# Reshaping an antibody against a C-GCAxxG-C-C family protein

An arginine on a loop of the target stood out at this site, with both antibody chains gathered around it. Our target was a C-GCAxxG-C-C family protein from Oscillospiraceae, and our binder was an antibody Fv. Every structure and every verdict on binding here came from computation, not from experiment.

The target sequence: MLEKRCVDYFGQDHNCSMSTFHGGCDEWGVSPCDQTMCVMRGYGGGFGCGNVCGALTGAIAALAAYYIRDPQQRSEAFSQAAAGVVADFKQAFGSEMCADIAPRYKSQGRRCDEVVALTARLMEKYKK

The starting antibody: VH: EVKLEESGGGLVQPGGSMKLSCVASGFTLSDYEMNWVRQSPEKGLEWVAEIEDKMDGGGTHYAESVKGRFTISRDDSKSSVYLQMNNLRPEDTGIYYCTRIYGDSFDYWGQGTLVTVSA VL: DIVLTQSPASLAVSLGQRATISCRASESLEFVERNYLNWFQQKPGQPPKLLIYSASNLHSGVPARFSGSGSGTDFSLNIHPMEEDDIAMYFCQQMRKLPLTFGGGTKLEIK

Predicted structure:
Amino acid sequence: MLEKRCVDYFGQDHNCSMSTFHGGCDEWGVSPCDQTMCVMRGYGGGFGCGNVCGALTGAIAALAAYYIRDPQQRSEAFSQAAAGVVADFKQAFGSEMCADIAPRYKSQGRRCDEVVALTARLMEKYKK
Amino acid sequence: EVKLEESGGGLVQPGGSMKLSCVASGFTLSDYEMNWVRQSPEKGLEWVAEIEDKMDGGGTHYAESVKGRFTISRDDSKSSVYLQMNNLRPEDTGIYYCTRIYGDSFDYWGQGTLVTVSA
Amino acid sequence: DIVLTQSPASLAVSLGQRATISCRASESLEFVERNYLNWFQQKPGQPPKLLIYSASNLHSGVPARFSGSGSGTDFSLNIHPMEEDDIAMYFCQQMRKLPLTFGGGTKLEIK
Repeated sequence: MLEKRCVDYFGQDHNCSMSTFHGGCDEWGVSPCDQTMCVMRGYGGGFGCGNVCGALTGAIAALAAYYIRDPQQRSEAFSQAAAGVVADFKQAFGSEMCADIAPRYKSQGRRCDEVVALTARLMEKYKK
Repeated sequence: EVKLEESGGGLVQPGGSMKLSCVASGFTLSDYEMNWVRQSPEKGLEWVAEIEDKMDGGGTHYAESVKGRFTISRDDSKSSVYLQMNNLRPEDTGIYYCTRIYGDSFDYWGQGTLVTVSA
Repeated sequence: DIVLTQSPASLAVSLGQRATISCRASESLEFVERNYLNWFQQKPGQPPKLLIYSASNLHSGVPARFSGSGSGTDFSLNIHPMEEDDIAMYFCQQMRKLPLTFGGGTKLEIK
């Protein structure tokens, strides 16, 4: 379900960051506004320069949107979830950086669909 | 209205060079991955090259048959995509289409420009 | 490279009847229940026009008499009821991996 939502978005008008974020939001009943989606677009392609993977940043943003419903709120649950996802992501891919990950998966497919799919599975583990 | 208009085709001898242009209108070119696809009676429809939008890294990829000879480029300020073709061969003959990708589909195509490589 | 094999190469169908065009891929085009196959229509002297994306989704502005089905390696384009405007070449195309590839085409005519 979540994995499919994210991959479906990735096949439309979404980059990797928008895809994991929006898919997570849909699955968990969060409605992002247009401005938030614009923000998420900025994280794609590792900020356009191969830095931190957009799929990971989108997953973290979706977890934040789930746990933190008020900008004044701090959440230990979110902090633990974020740390868990980052650790699992780095274990699964060997790096958090788009430049290290993307060449492996773009050689197997047109885009990083597999990265989006696996990241969706990882982030799902950390939603209560 | 989305439009893609190719130009620059014509007759060229084997070993020659040619540069195709594609002018886009009705949408913001910088938001889209752009591609060249060619068509001939012998080979049908054949993908040639892609160029990503700059937010996705601006990367380029090529069909093996043209790698090293063709270069795709874009100038978003002129709403244009280009295909520089060098060391042309008779098998490069065909109608060359400029296409836009939206998600995982080629949703708009230009009318095409004919390239003929013949001695 | 993923090879797409269309059948038949040529098809004649009476007005109002059903036309069915098949596309078989040399390897699966499915990932996470998404099928990376598109269908195009091409009339003489014109560029291809997108009909169906992701195997079964109708592109905006395409008549409802067009439909797509299938998954994995086997896909079909259906046209029902057949109309005179549907005389064209039809191509399948995969978007799963580079190089992007097309089927050989099916010529559809009125019987």

Residues prefixed H: or L: belong to the antibody's heavy or light chain, and those without a prefix belong to the target. Numbering is sequential along each chain and follows no antibody scheme.

In the starting model, that arginine, Arg110, formed salt bridges with H:Glu33 and H:Asp104, while the light chain's third binding loop, CDR-L3, rested against it. CDR-L1 lay across a helical surface that included Val7, Asp113 and Ala117. Each variant was built on the best design so far, which we will call the parent.

## L:Tyr53Arg

L:Tyr53Arg appeared beneficial to predicted binding, and it was carried forward. This was a framework position, where neither the tyrosine nor the arginine kept a steady hold on the target. An aromatic ring gave way to a positive charge, but the contacts did not explain the gain.

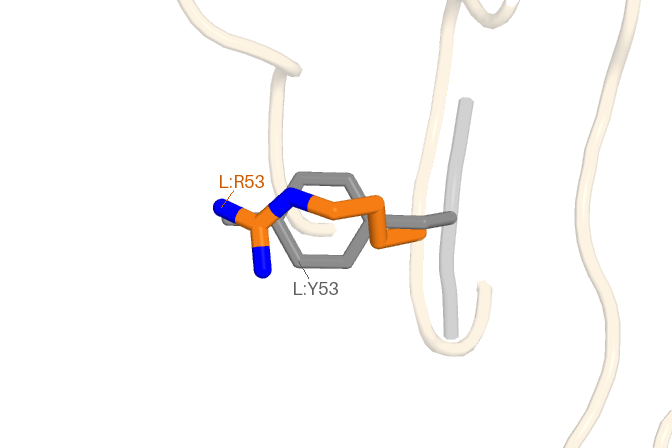
L:Tyr53Arg, with the old side chain in gray and the new in orange; target residues, blue in close-ups, are too distant to be drawn here. In every panel, a dashed line is a polar contact in that particular model; the text follows the consensus of the predictions, so the two can differ.

## H:Ile101Ser and H:Tyr102Arg

H:Ile101Ser with H:Tyr102Arg, compared with the parent, was predicted to enhance affinity, and both substitutions were kept. In CDR-H3, the isoleucine had only grazed Arg110, and the smaller serine found no lasting partner. Next door, the tyrosine had leaned on Asp13 and hydrogen-bonded to it. The arginine kept the packing without the hydrogen bond, and came near the like charge of Arg41.

A positive side chain might suit the acidic Asp13, but these contacts offered no clear explanation, and neither substitution could be credited alone.

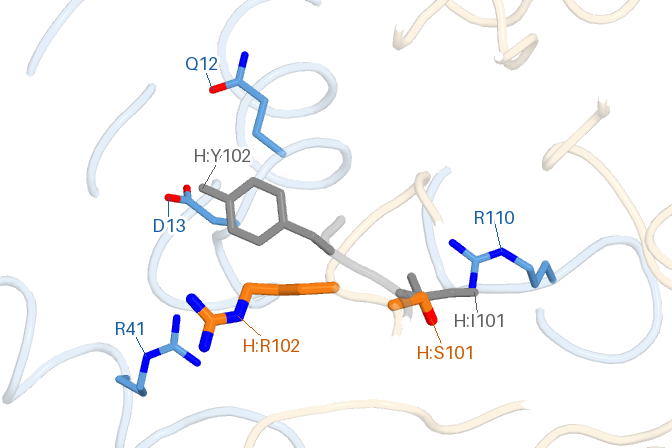
H:Tyr102Arg and H:Ile101Ser, with target residues Gln12, Asp13, Arg41 and Arg110.

## H:Arg102Phe and L:Val32Phe

Once H:Arg102Phe and L:Val32Phe were made, the modelled interaction was severely undermined, so the parent stayed. The heavy-chain phenylalanine still lay against Asp13, though it offered that acid no polar partner. In CDR-L1, the valine had fitted against Glu3, Lys4 and Val7, whereas the larger ring met Met1, Glu3 and Ala117. The lost charge, the shifted packing or both could have been responsible.

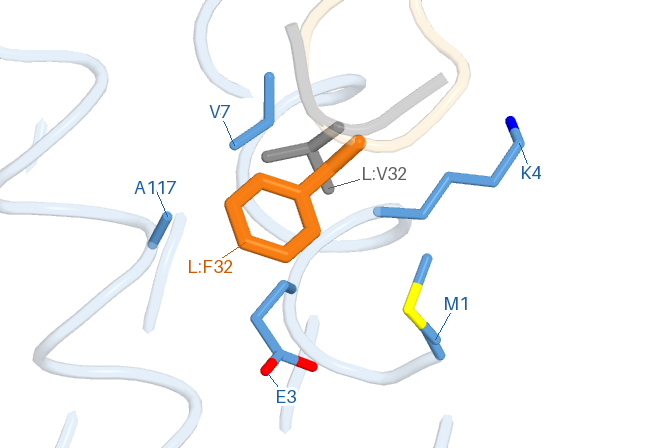
L:Val32Phe, with target residues Met1, Glu3, Lys4, Val7 and Ala117.

## H:Lys54Thr

Note that H:Lys54Thr was expected to leave the complex about as stable as before, and it was not adopted. Lysine and threonine alike merely brushed Gly48 from CDR-H2. With so little contact, the lysine's length and charge probably contributed little.

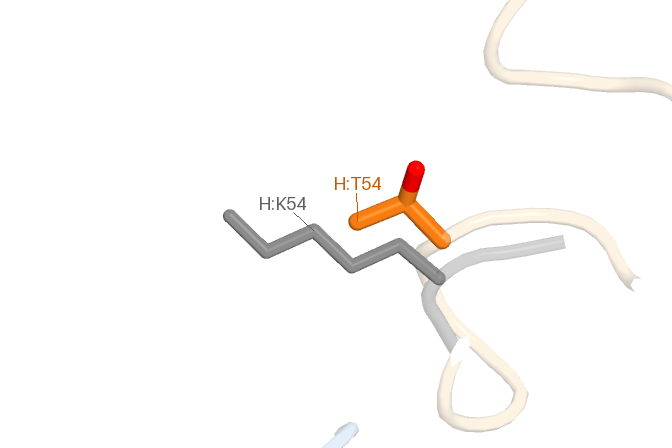
H:Lys54Thr, with no target residue near enough to be drawn.

## L:Tyr36Phe

As for L:Tyr36Phe, this variant was predicted to bind much like the parent, which kept its tyrosine. Removing the hydroxyl from this CDR-L1 residue removed a hydrogen bond to Asp113, but the ring still rested against that aspartate. The bond seemed dispensable, perhaps because water could serve the acid about as well.

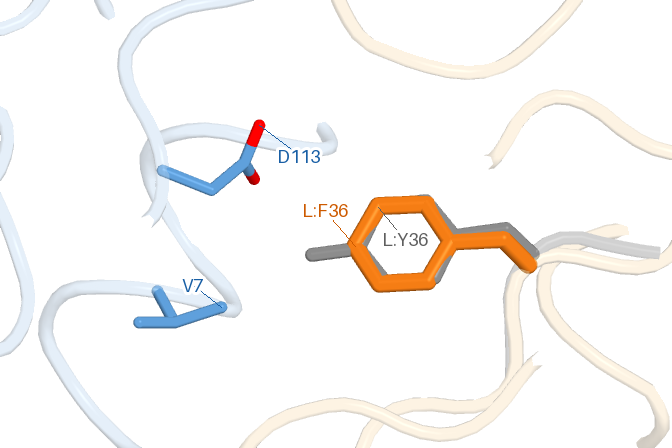
L:Tyr36Phe, with target residues Val7 and Asp113.

## L:Phe31Ser

L:Phe31Ser appeared highly detrimental to computed binding and was dropped. From CDR-L1, the phenylalanine had covered Val7, Asp113, Glu114 and Ala117, spanning helical segments far apart in the target's sequence. With serine, the model gave no reliable placement, so we could not read new contacts. The likely lesson was that a small polar side chain could not replace that broad hydrophobic surface.

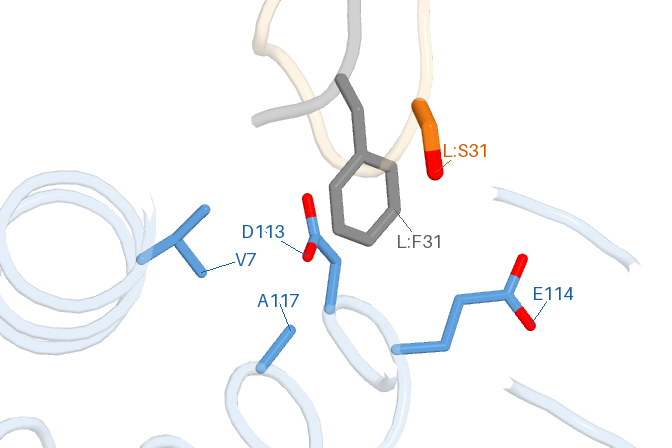
L:Phe31Ser, with target residues Val7, Asp113, Glu114 and Ala117.

## H:Asp104Lys and L:Arg34Thr

Relative to the parent, H:Asp104Lys with L:Arg34Thr was predicted to reduce affinity sharply, and neither was retained. The CDR-H3 aspartate had formed salt bridges with Arg110 and Arg111, despite sitting near the like-charged Asp113. Lysine paired with Asp113 instead, while keeping the backbone hydrogen bond to Gly11.

In CDR-L1, L:Arg34 had lain along Val7, Asp8 and Gly11, with a salt bridge to Asp8 and a hydrogen bond to the Gly11 backbone. Threonine replaced these with hydrogen bonds to Lys4 and Asp8. Elsewhere, L:Tyr36 let go of Asp113, while H:Asp56 paired with Arg111 and H:Gly103 bonded to the Gln12 backbone. The new contacts apparently could not repay the old, though this variant could not divide the blame.

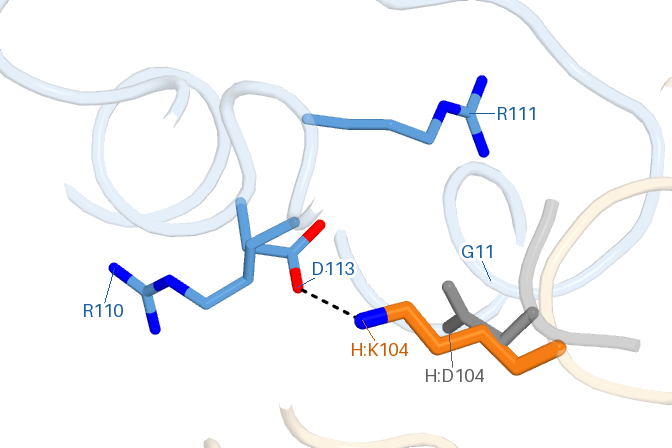
H:Asp104Lys, with target residues Gly11, Arg110, Arg111 and Asp113.

## H:Asp104Thr

With H:Asp104Thr in place, the predicted interaction was weakened, and the aspartate stayed. Threonine held on to Gly11, even adding a hydrogen bond to its backbone, and it removed the like charge beside Asp113. But the salt bridges to Arg110 and Arg111 were gone, and L:Arg34 lost its packing against Val7 and Asp8. We could infer that pairing with those arginines was worth more than relieving the nearby repulsion.

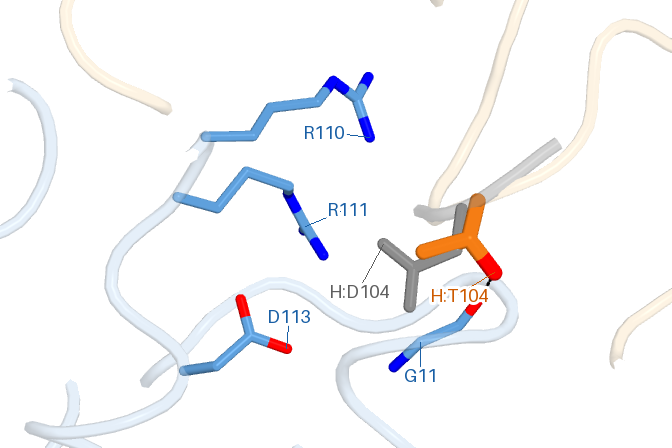
H:Asp104Thr, with target residues Gly11, Arg110, Arg111 and Asp113.

## L:Arg34Tyr

Notice that L:Arg34Tyr was expected to weaken the complex, leaving the parent in place. Tyrosine still touched Val7, Asp8 and Gly11, but without the salt bridge to Asp8 or the hydrogen bond to Gly11. Its neighbours suffered too: L:Phe31 came away from Val7, and L:Val32 from Lys4 and Val7, although L:Arg53 now reached Gln12. The arginine's polar contacts may have helped seat the whole loop.

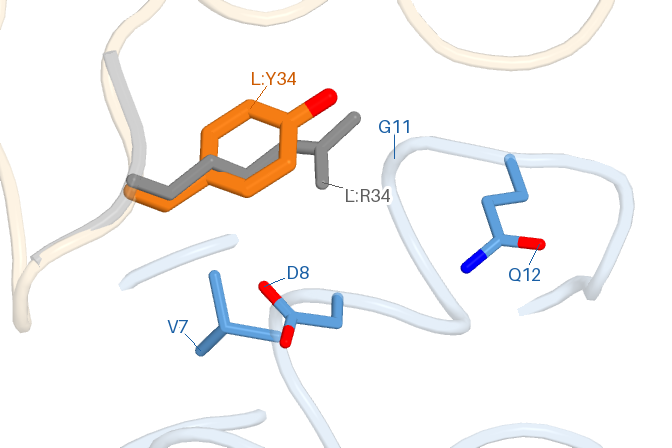
L:Arg34Tyr, with target residues Val7, Asp8, Gly11 and Gln12.

## L:Leu98Arg

As for L:Leu98Arg, this variant was predicted to bind more tightly, and it became the parent. The CDR-L3 leucine had simply rested against Arg110. Arginine preserved that contact and added hydrogen bonds to the backbones of Lys106 and Arg110, along with a backbone-to-backbone bond to Gly109.

You might expect repulsion beside such a basic stretch. But arginine can donate hydrogen bonds to backbone carbonyls regardless of the side chains they carry, and that plausibly outweighed the cost.

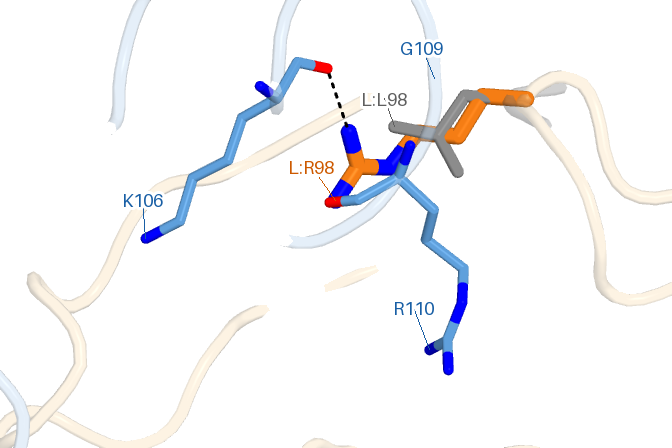
L:Leu98Arg, with target residues Lys106, Gly109 and Arg110.

## L:Met95Glu

L:Met95Glu appeared very damaging to modelled binding and was set aside. This CDR-L3 methionine had pressed against Arg110 and hydrogen-bonded to it through its own backbone. Glutamate exchanged those contacts for a salt bridge. H:Glu50 and H:Ser101 also engaged Arg110, and H:Met55 gained a backbone bond to Gly45.

Meanwhile, H:Gly103 lost its bond to Arg110, and H:Asp104 lost its hold on Gly11. Arg110 already had acidic partners, so another may have added little while sacrificing packing and disturbing CDR-H3.

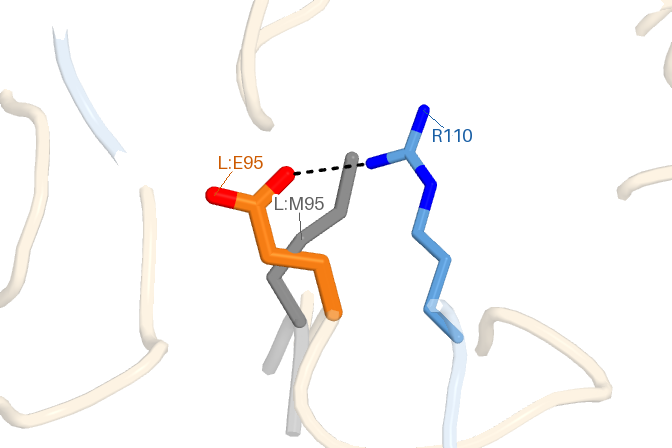
L:Met95Glu, with target residue Arg110.

## L:Phe31Leu and L:Tyr36His

L:Phe31Leu with L:Tyr36His, set against the parent, was predicted to lower affinity greatly, and the pair was discarded. Leucine reached Asp113 and Glu114 but no longer the hydrophobic Val7 and Ala117. Histidine scarcely met Asp113, where tyrosine had packed and hydrogen-bonded. Although L:Val32 gained Glu114, contacts with Lys4 were lost, as was the salt bridge from H:Asp104 to Arg111.

Since the hydroxyl of L:Tyr36 had seemed dispensable, reduced packing at either or both positions was the likelier cause.

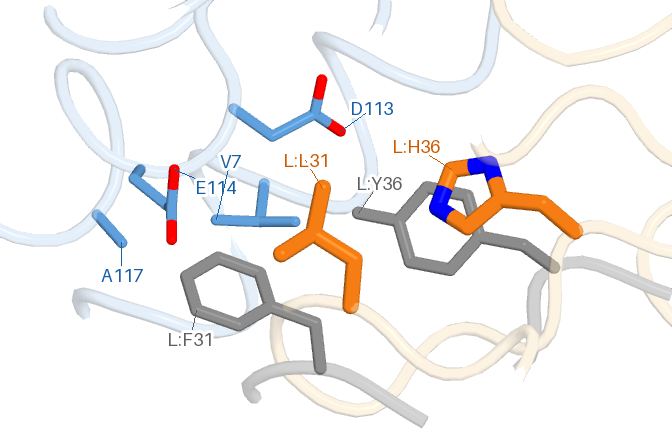
L:Phe31Leu and L:Tyr36His, with target residues Val7, Asp113, Glu114 and Ala117.

## H:Met55Tyr and L:Glu33Asn

Once H:Met55Tyr and L:Glu33Asn were made, the computed interaction remained about as strong as in the parent, and neither was carried forward. In CDR-H2, methionine had touched Gly42 and Gly48. Tyrosine added Gly44, Phe47 and a backbone bond to Gly45, while nearby H:Asp56 paired with Arg111. In CDR-L1, asparagine met Lys4 just as glutamate had, through packing and a backbone hydrogen bond. The broader footprint brought no clear benefit, and the contacts did not reveal why.

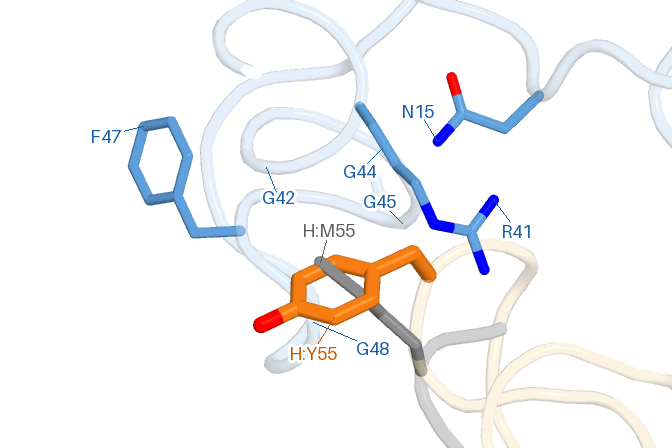
H:Met55Tyr, with target residues including Gly42, Gly44, Gly45, Phe47 and Gly48.

## H:Glu52Ile

Note that H:Glu52Ile was expected to loosen the complex, so the glutamate remained. From CDR-H2, it had packed against Lys106 and formed a salt bridge with it, whereas isoleucine made no persistent contact. H:Met55 also slipped from Gly48, and CDR-L3 lost contacts with Gly109. A new salt bridge between H:Glu50 and Arg110 apparently did not compensate, suggesting that Lys106 was best served by an acidic partner.

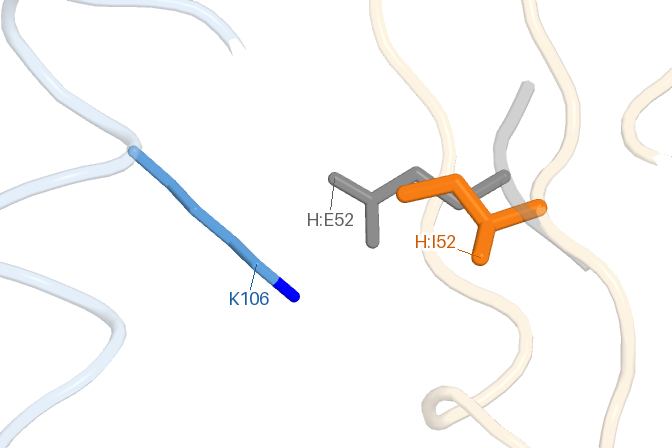
H:Glu52Ile, with target residue Lys106.

## L:Tyr53Arg, H:Ile101Ser, H:Tyr102Arg and L:Leu98Arg together

The best design combined these four substitutions. It was predicted to bind far better than the starting antibody, and its interface was modelled with confidence.

Its sequence: VH: EVKLEESGGGLVQPGGSMKLSCVASGFTLSDYEMNWVRQSPEKGLEWVAEIEDKMDGGGTHYAESVKGRFTISRDDSKSSVYLQMNNLRPEDTGIYYCTRSRGDSFDYWGQGTLVTVSA VL: DIVLTQSPASLAVSLGQRATISCRASESLEFVERNYLNWFQQKPGQPPKLLIRSASNLHSGVPARFSGSGSGTDFSLNIHPMEEDDIAMYFCQQMRKRPLTFGGGTKLEIK

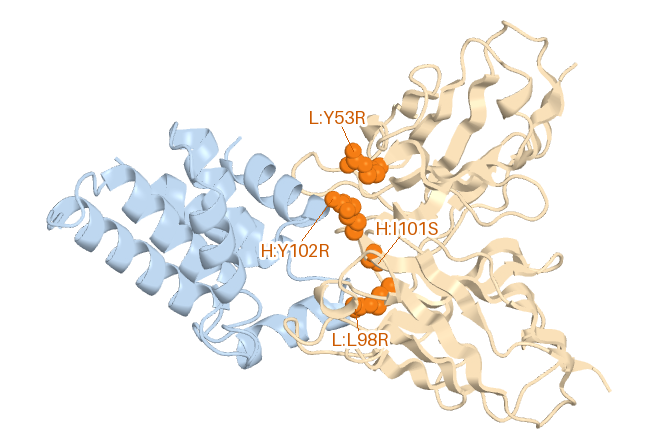
The whole final complex, with the target in pale blue, the antibody in pale orange, and the side chains from L:Tyr53Arg, H:Ile101Ser, H:Tyr102Arg and L:Leu98Arg as orange spheres.

So what did this target want? Around its basic stretch, the predictions favored acids in particular places: H:Asp104 facing Arg110 and Arg111, and H:Glu52 facing Lys106. They also favored nonpolar packing against Arg110 from L:Met95, and hydrogen bonds to the target's backbone from L:Arg98. H:Glu33 paired with Arg110 too, but was never varied.

On the helical surface, they favored a large hydrophobic ring, L:Phe31, spanning Val7 and Ala117, and a long positive side chain, L:Arg34, reaching Asp8 and Gly11. L:Tyr36 could spare its hydroxyl. L:Arg53 and the pairing of H:Ser101 with H:Arg102 were preferred for less evident reasons.

The predictions argued against shrinking L:Phe31, giving up the salt bridges of H:Glu52, H:Asp104 or L:Arg34, and replacing L:Met95 with another acid. Above all, they favored additions that left the established packing and charge pairs intact.